Biochemist: The target is a CHAP domain-containing protein from a Chloroflexota bacterium: MIALVAERDIAFQAIDGPQRRLAKEIAELDQPIIPPTTGLLGNAGCGNHFAFGQCTYYVATRRCVPWFGNAHEWLSRAAAYGFPTGRAPRVGAIAVWRPGQAGASPAGHVGLVEAVGPGDGLPSGTFKVSEMNWGGWDRVDYRIVDDEAVMGFVYARD

The starting design is an 86-residue minibinder: MSELERIALELARGVRRAGSDREEMRWNRRLFEAAADLSDDDLRRLALIFAIAMAPRGATLEDVRDYAAQVLDGFRQFTARRRARQ

Predicted structure:
């Protein structure tokens, strides 16, 4: 806790002097914003501090996402938080794209696996994703995605 | 503390403390409304202060700057959508 607060204060000092004062006051805000997670699916008690209208925000409304960072970092960040990851889609998993992969933005992309093929119009080797900021900012869209067109998946932690 | 800083902190507290999706959406609407008529420099400052206030403990400077860029992108897209509807 003390070391993490000090790191945050040091990072904020690099912005400018008035913001160093603000960073100290921000550090005194209610603790913690995001409670420790037990790997639950859904957003119960985990909060959402991602930018409104972005893909990361949407996923955080549906899954507990205790880490921070751009979408492309989510596999490594999730693993650091003890979440299992893998290459196969699972219903409820977070699909993660590299920057520019299959049309993803420079920040990467994330979405939620809603269904896994084959079945219900889904070919074998594909999954259905729900996502935000793919078809437009703050817009929820659904796509069928090739399993191999993503970087990987973040699963629930238990 | 400037008026913009005060507003940004109030909005971040509102979002962080929201007890429902509906309440969180109301605070986010207020944030985007506060941004609607700001100069580009003030948009950048609002996005940065909000991002600092929203950042979890242990976030690096790079993480905060990346988040601020995402917030700023949202402000710009929201403003563009409003103008297209007018």
């Amino acid at each position: 806790m003390i070391a993490l607060v000090a790191e945050r204060d040091i990072a904020f000092q690099a912005i400018d002097g008035p913001q160093r004062r603000l960073a100290k006051e921000i550090a005194e805000l209610d603790q913690p914003i995001i409670p420790p997670t037990t790997g639950l699916l859904g957003n119960a008690g985990c909060g959402n501090h991602f930018a409104f209208g972005q893909c990361t925000y949407y996923v955080a409304t549906r899954r507990c996402v205790p880490w921070f960072g751009n979408a492309h970092e989510w596999l490594s960040r999730a693993a650091a938080y003890g979440f299992p990851t893998g290459r196969a889609p699972r219903v409820g998993a977070i699909a993660v794209w590299r920057p520019g992969q299959a049309g993803a933005s420079p920040a990467g992309h994330v979405g939620l696996v809603e269904a896994v093929g084959p079945g219900d119009g889904l070919p074998s080797g594909t999954f259905k994703v729900s996502e935000m900021n793919w078809g437009g900012w703050d817009r929820v869209d659904y796509r069928i995605v090739d399993d191999e067109a993503v970087m990987g998946f973040v699963y629930a932690r238990d | 503390m400037s008026e913009l800083e005060r507003i940004a902190l109030e909005l971040a507290r509102g979002v962080r403390r929201a007890g429902s999706d509906r309440e969180e959406m109301r605070w986010n609407r207020r944030l985007f409304e506060a941004a609607a008529d700001l100069s580009d420099d003030d948009l950048r400052r609002l996005a940065l202060i909000f991002a600092i206030a929203m950042a979890p403990r242990g976030a690096t400077l790079e993480d905060v700057r990346d988040y601020a860029a995402q917030v700023l992108d949202g402000f710009r897209q929201f403003t563009a959508r409003r103008r297209a509807r007018q």

Where does it sit?

Structural biologist: Its first and third helices meet a hydrophobic stretch of the target around Ile15, Leu22 and Ile26. Its second and fourth lie against loops bearing the target's His49, Phe52, Gln54, Phe68 and Trp137. Every structure and binding outcome here is computed rather than measured.

Biochemist: Each design builds on the best so far, the incumbent. How does I52A alter recognition of the target?

Structural biologist: Predicted recognition is unchanged. The binder's Ile52, in the third helix, packs against the target's Ile26 and makes a backbone hydrogen bond with its Arg8. Alanine only grazes Arg8, so those contacts seem dispensable in this pose. The incumbent stays.

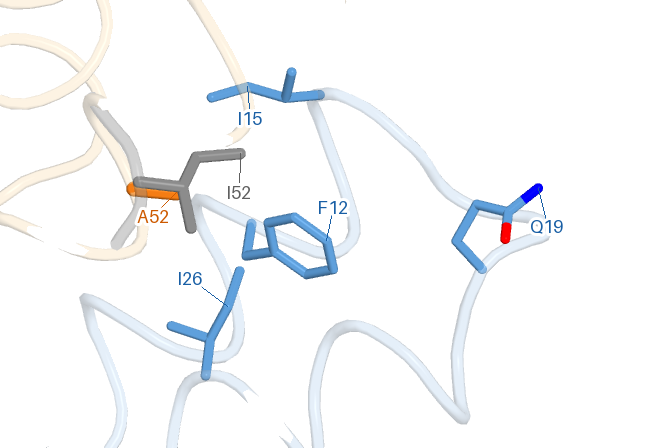
I52A beside target Phe12, Ile15, Gln19 and Ile26, with the old side chain gray, the new one orange and target residues blue. Here and below, any dashes link polar atoms that lie close in one sampled model; the discussion ignores those that don't recur across predictions.

Biochemist: Before I order E5L, E24A, Y67W and Q70R together, do they hurt binding?

Structural biologist: Yes, predicted binding suffers badly, and no reliable pose emerges. In the incumbent, Glu24 hydrogen-bonds to target Tyr57, Gln70 engages target Gln54, and Tyr67 nestles among the target's His49, Phe50, Ala51 and Phe68. Tryptophan might be too bulky there, but no single substitution can be blamed.

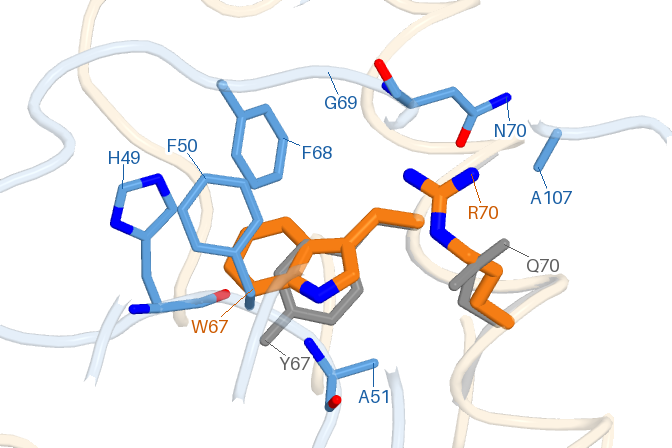
Q70R and Y67W laid onto the incumbent's pose, near target His49, Phe50, Ala51, Phe68 and Asn70.

Biochemist: Does R16K weaken binding?

Structural biologist: No, modelled binding looks unaffected. Lysine keeps this first-helix position's charge and its packing against target Leu29. It adds a hydrogen bond to that residue's backbone, without evident benefit, so Arg16 remains.

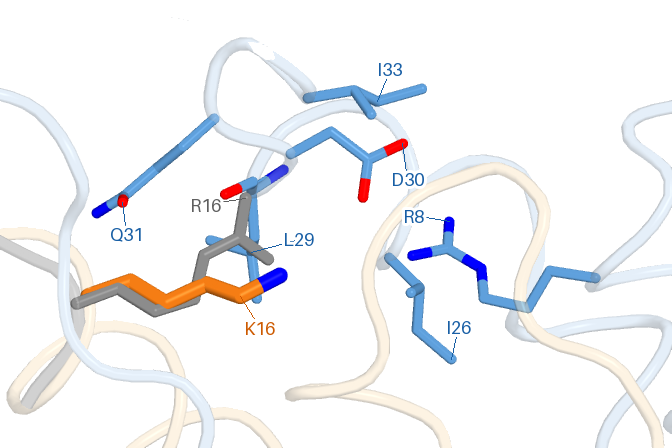
R16K near target Ile26, Leu29 and Asp30.

Biochemist: Would I52L be preferred over the incumbent?

Structural biologist: Yes, it is predicted to bind better and becomes the incumbent. Leucine trades the contacts with target Arg8 and Ile26 for packing against Phe12. The binder shifts, its Arg57 forming a salt bridge with target Asp9 while its hydrogen bonds to target Gln54 disappear. The gain may reflect the new seating as much as leucine itself.

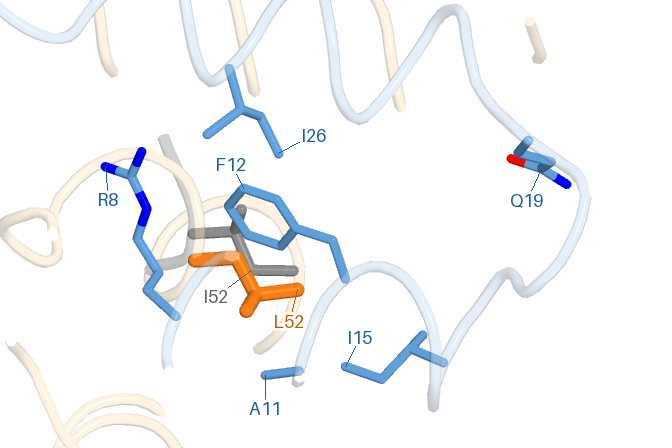
I52L among target Arg8, Phe12, Ile15 and Ile26.

Biochemist: How do M25R, N28H, L52I and V71T together alter recognition?

Structural biologist: Predicted recognition improves, and all four are carried forward. In the second helix, Met25 only brushed target Tyr57, whereas Arg25 lies against target Phe52 and pairs with Asp138. Arginine suits an aromatic ring with an acid nearby. The binder's His28 keeps its predecessor's contact with Phe52, and its Thr71, like the valine, hardly reaches target Ala51. The pose shifts, and the restored Ile52 now meets the target's Phe12, Ile15, Gln19 and Ala23. Credit belongs to the set.

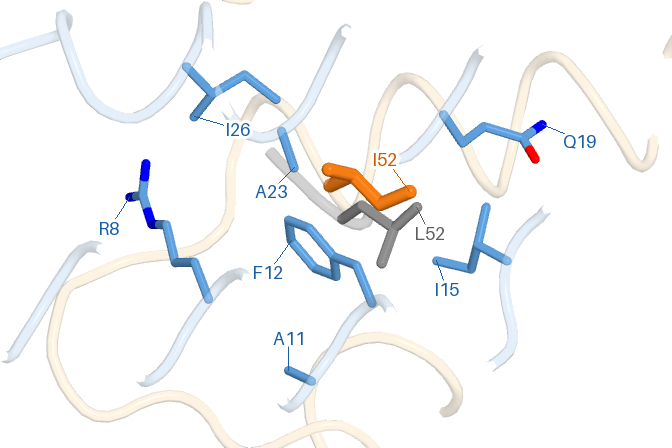
L52I among target Phe12, Ile15, Gln19 and Ala23.

Biochemist: Before L61P goes on the order sheet, does it hurt binding?

Structural biologist: No, it is essentially neutral in the prediction. Leu61's packing against target Ala11 gives way to a glancing contact with Ile15 as the binder shifts. Proline is probably tolerated because this is near the start of the fourth helix. Leucine stays.

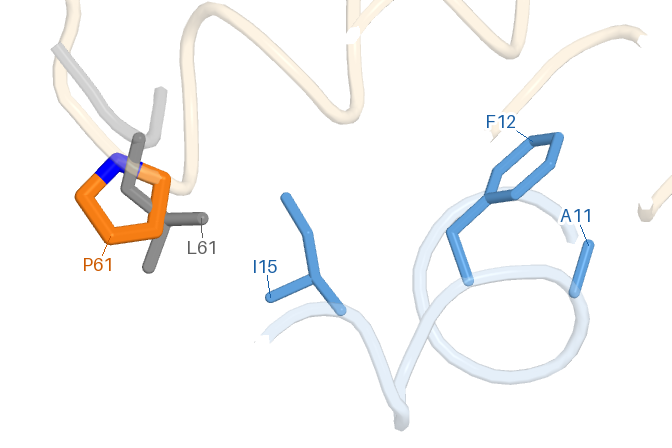
L61P near target Ala11, Phe12 and Ile15.

Biochemist: Does combining E5R, L48K, L61F and Q77L weaken binding?

Structural biologist: Yes, the prediction says it does. The binder's Leu48 rests on target Ile15, but lysine finds no stable partner. Leu77 still touches target Trp137 but cannot make Gln77's hydrogen bond to Asn133. The binder's Arg5 and Phe61 settle against target Leu22 and Arg8, respectively. A charge facing a hydrophobic patch and a lost hydrogen bond are both plausible costs.

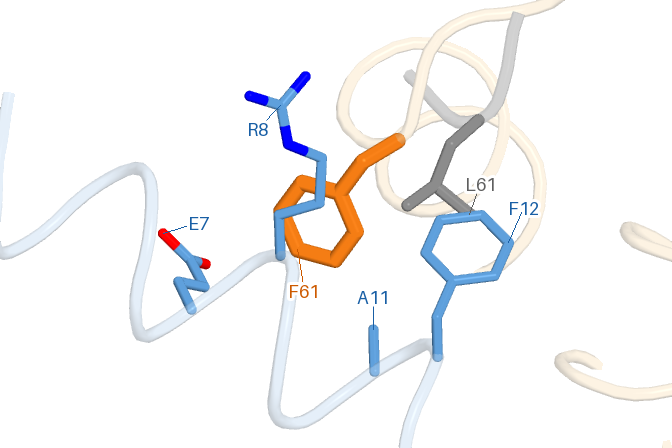
L61F near target Arg8, Ala11 and Phe12.

Biochemist: Would A53I be preferred over the incumbent?

Structural biologist: No, neither is expected to bind better. Alanine in the third helix touches target Ile26, while isoleucine meets Leu22 in a shifted pose. One hydrophobic contact seems simply to replace another, and Ala53 stays.

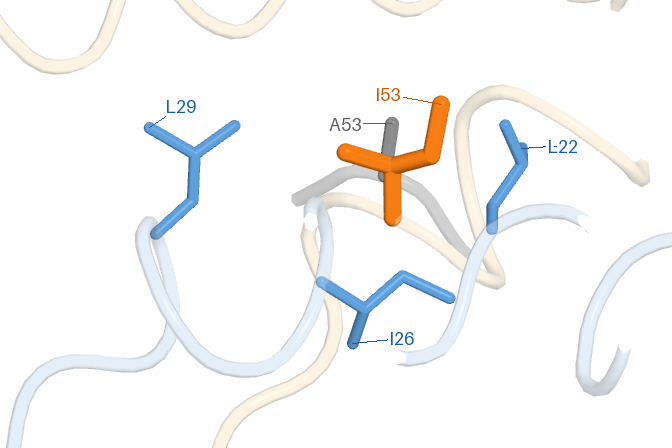
A53I near target Leu22, Ile26 and Leu29.

Biochemist: How do R29K and P56E alter recognition?

Structural biologist: Modelled recognition improves, making this the incumbent. The binder's Arg29 had no lasting contact, but Lys29 packs against target Phe52. In the loop before the fourth helix, Glu56 preserves proline's contact with target Phe68 and also packs against and hydrogen-bonds to His49, which proline's side chain cannot do. The pose shifts, bringing binder Ala59 onto Phe68 too. This design alone cannot separate the two substitutions.

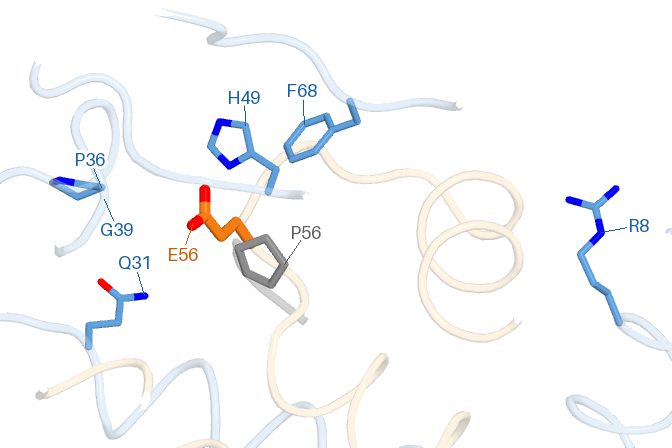
P56E near target His49 and Phe68.

Biochemist: Before I order K29Q, does it hurt binding?

Structural biologist: No, the predicted effect is essentially neutral, although glutamine loses the contact with target Phe52. That suggests the lysine contributes little and Glu56 mattered more in the previous design. Lys29 is retained.

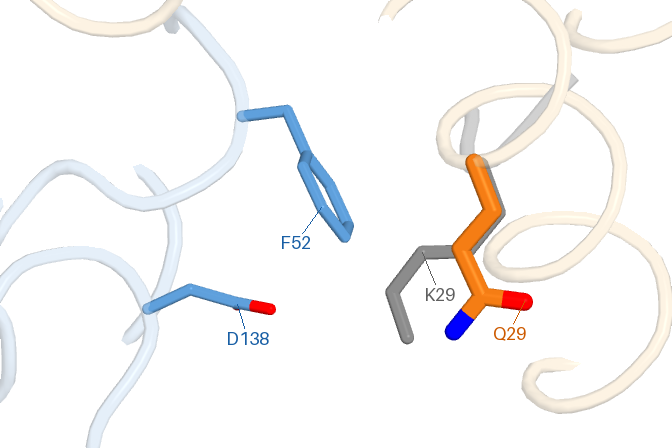
K29Q near target Phe52 and Asp138.

Biochemist: Does R13Q weaken binding?

Structural biologist: No, computed binding looks unaffected. The binder's Arg13, in the first helix, only skims target Asp30, and glutamine makes no persistent contact. There was apparently little to lose, and the incumbent stands.

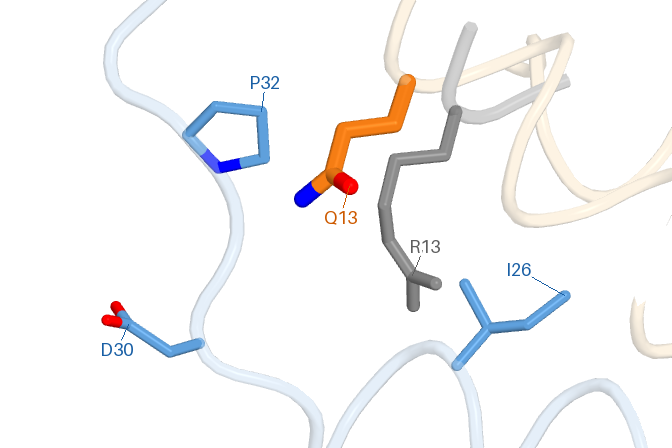
R13Q near target Ile26, Asp30 and Pro32.

Biochemist: Would D66Y be preferred over the incumbent?

Structural biologist: No, the incumbent is predicted to bind better. Its Asp66, in the fourth helix, forms a salt bridge with target Arg8, though it also sits near the like-charged Glu73. Tyrosine packs against target Gly69 and Asn70, removing both the repulsion and the bridge. The pose shifts, and binder Leu48 leaves target Phe12. I infer that the bridge is worth more than relieving the repulsion.

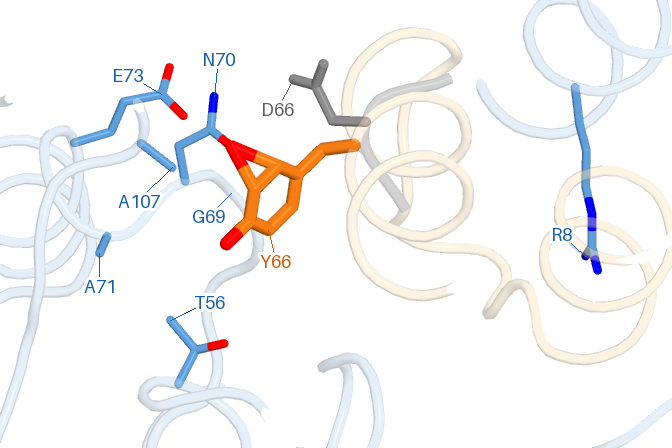
D66Y near target Arg8, Gly69, Asn70 and Glu73.

Biochemist: How do E5L, E56I, D73E and Q77N together alter recognition?

Structural biologist: Predicted recognition worsens. The binder's Leu5, Ile56 and Asn77 all still pack against the target, but the hydrogen bonds to its Gln19, His49 and Asn133, respectively, are gone. The binder's Glu73 preserves the bond to target Gln54. Packing seems a poor replacement for those polar links, though their individual worth is unresolved.

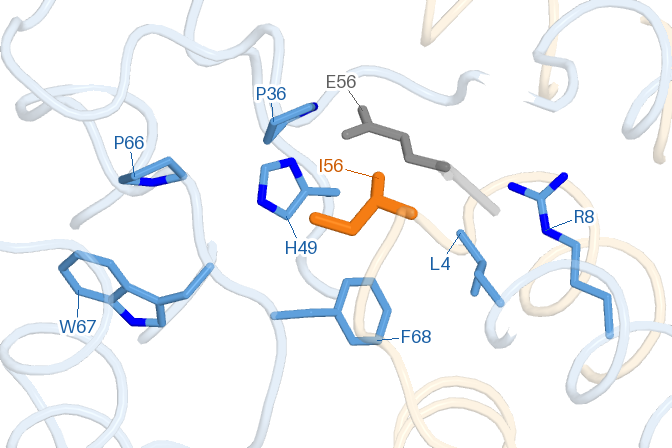
E56I near target His49, Trp67 and Phe68.

Biochemist: Before I put D73S on the order sheet, does it hurt binding?

Structural biologist: Yes, modelled binding suffers. The binder's Asp73 hydrogen-bonds to target Gln54 from the fourth helix. Serine scarcely touches that residue, and the pose shifts. Aspartate and glutamate both make the bond, so serine probably lacks the reach or the charge.

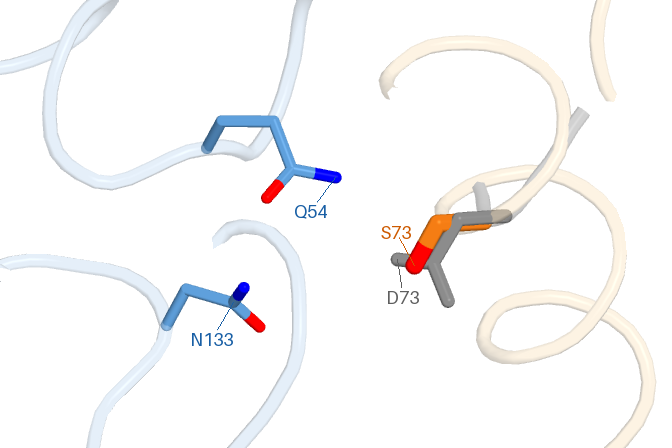
D73S near target Gln54 and Asn133.

Biochemist: Does A69E with G74L weaken binding?

Structural biologist: Yes, severely in the prediction, which yields no trustworthy pose. Both sit in the fourth helix. Ala69 has no regular target contact, while Gly74 just brushes target Gln54 and Trp137. Leucine may not fit that gap, but this is conjecture, and the glutamate could contribute.

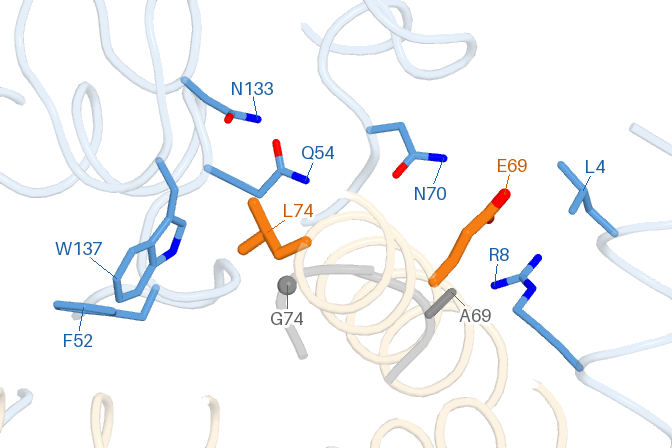
G74L and A69E near target Arg8, Gln54, Asn70 and Trp137.

Biochemist: Would a design with R13H, R25E, A53Q and L72F be preferred?

Structural biologist: No, the incumbent is expected to bind far better. The binder's Glu25 still lies on target Phe52, but reversing the charge removes the salt bridge with Asp138. Its His13 and Gln53 pick up target Leu29 and Ile26, while position 72 remains out of contact. The charge reversal is the likeliest cause, though it is not isolated.

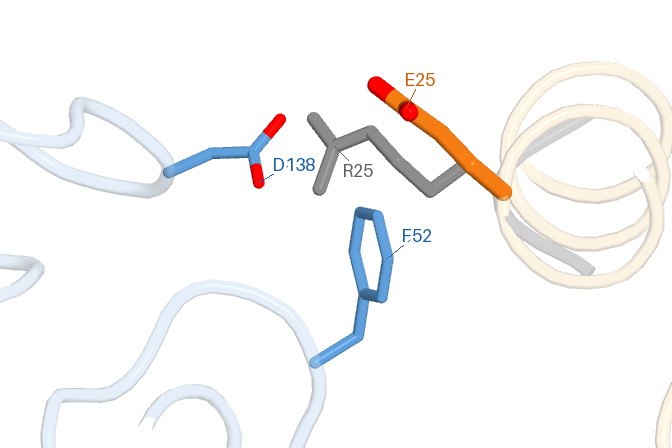
R25E beside target Phe52 and Asp138.

Biochemist: How do R13E, F32Q, R76S and Q77A alter recognition?

Structural biologist: Computed recognition worsens greatly. The binder's Phe32, in the second helix, spans target Phe52 and Trp137, whereas glutamine reaches only Trp137. Ala77 loses the hydrogen bond to target Asn133, and the shifted binder also loses those to Gln54 from Asp73 and to Trp137's backbone from Arg81. Positions 13 and 76 had little or no contact, so I suspect the substitutions around Trp137.

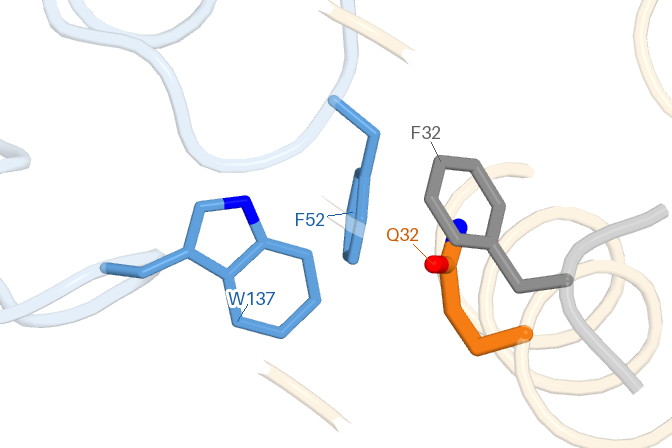
F32Q beside target Phe52 and Trp137.

Biochemist: Before I order F32Y with Q77F, do they hurt binding?

Structural biologist: Yes, predicted binding suffers greatly. Tyr32 still touches target Phe52 and Trp137, and Phe77 touches Trp137, but the hydrogen bond to Asn133 goes, as does binder Asp73's bond to Gln54. The added bulk may crowd this corner, although the contacts don't fully explain so large a drop.

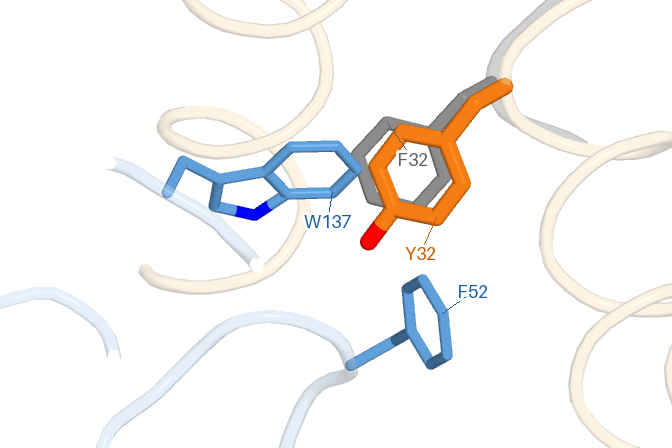
F32Y beside target Phe52 and Trp137.

Biochemist: Which design is best overall?

Structural biologist: The one reached with R29K and P56E: MSELERIALELARGVRRAGSDREERRWHKRLFEAAADLSDDDLRRLALIFAIAMAERGATLEDVRDYAAQTLDGFRQFTARRRARQ

It also carries M25R, N28H and V71T, with position 52 back at isoleucine. It is predicted to bind far better than the start, with a confidently modelled interface.

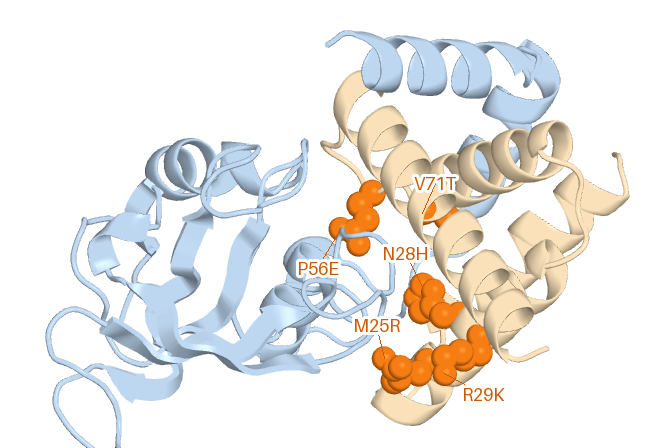
The whole final complex, with the target pale blue, the binder pale orange and side chains that differ from the start as orange spheres.

Biochemist: What does this target want from a binder?

Structural biologist: The predictions favor hydrophobic packing held in place by specific polar contacts. Aliphatic side chains at binder positions 48 and 52 cover the patch around target Ile15. Aromatic ones, Phe32 and Tyr67, meet the target's Phe52 and Trp137 and its His49 to Ala51 stretch, respectively.

Single substitutions give the clearest support to acids at binder positions 66 and 73, facing target Arg8 and Gln54. Grouped substitutions also favor Arg25 facing target Asp138, Glu56 at His49, and Gln77 at Asn133. Binder positions 13, 16, 29, 53 and 61 each tolerate a substitution without gain.

The predictions argue against trading those polar partners for hydrophobic or shorter side chains. Less certainly, they argue against a positive charge at binder position 48, a negative one at 25, and extra bulk at 32, 67, 74 or 77.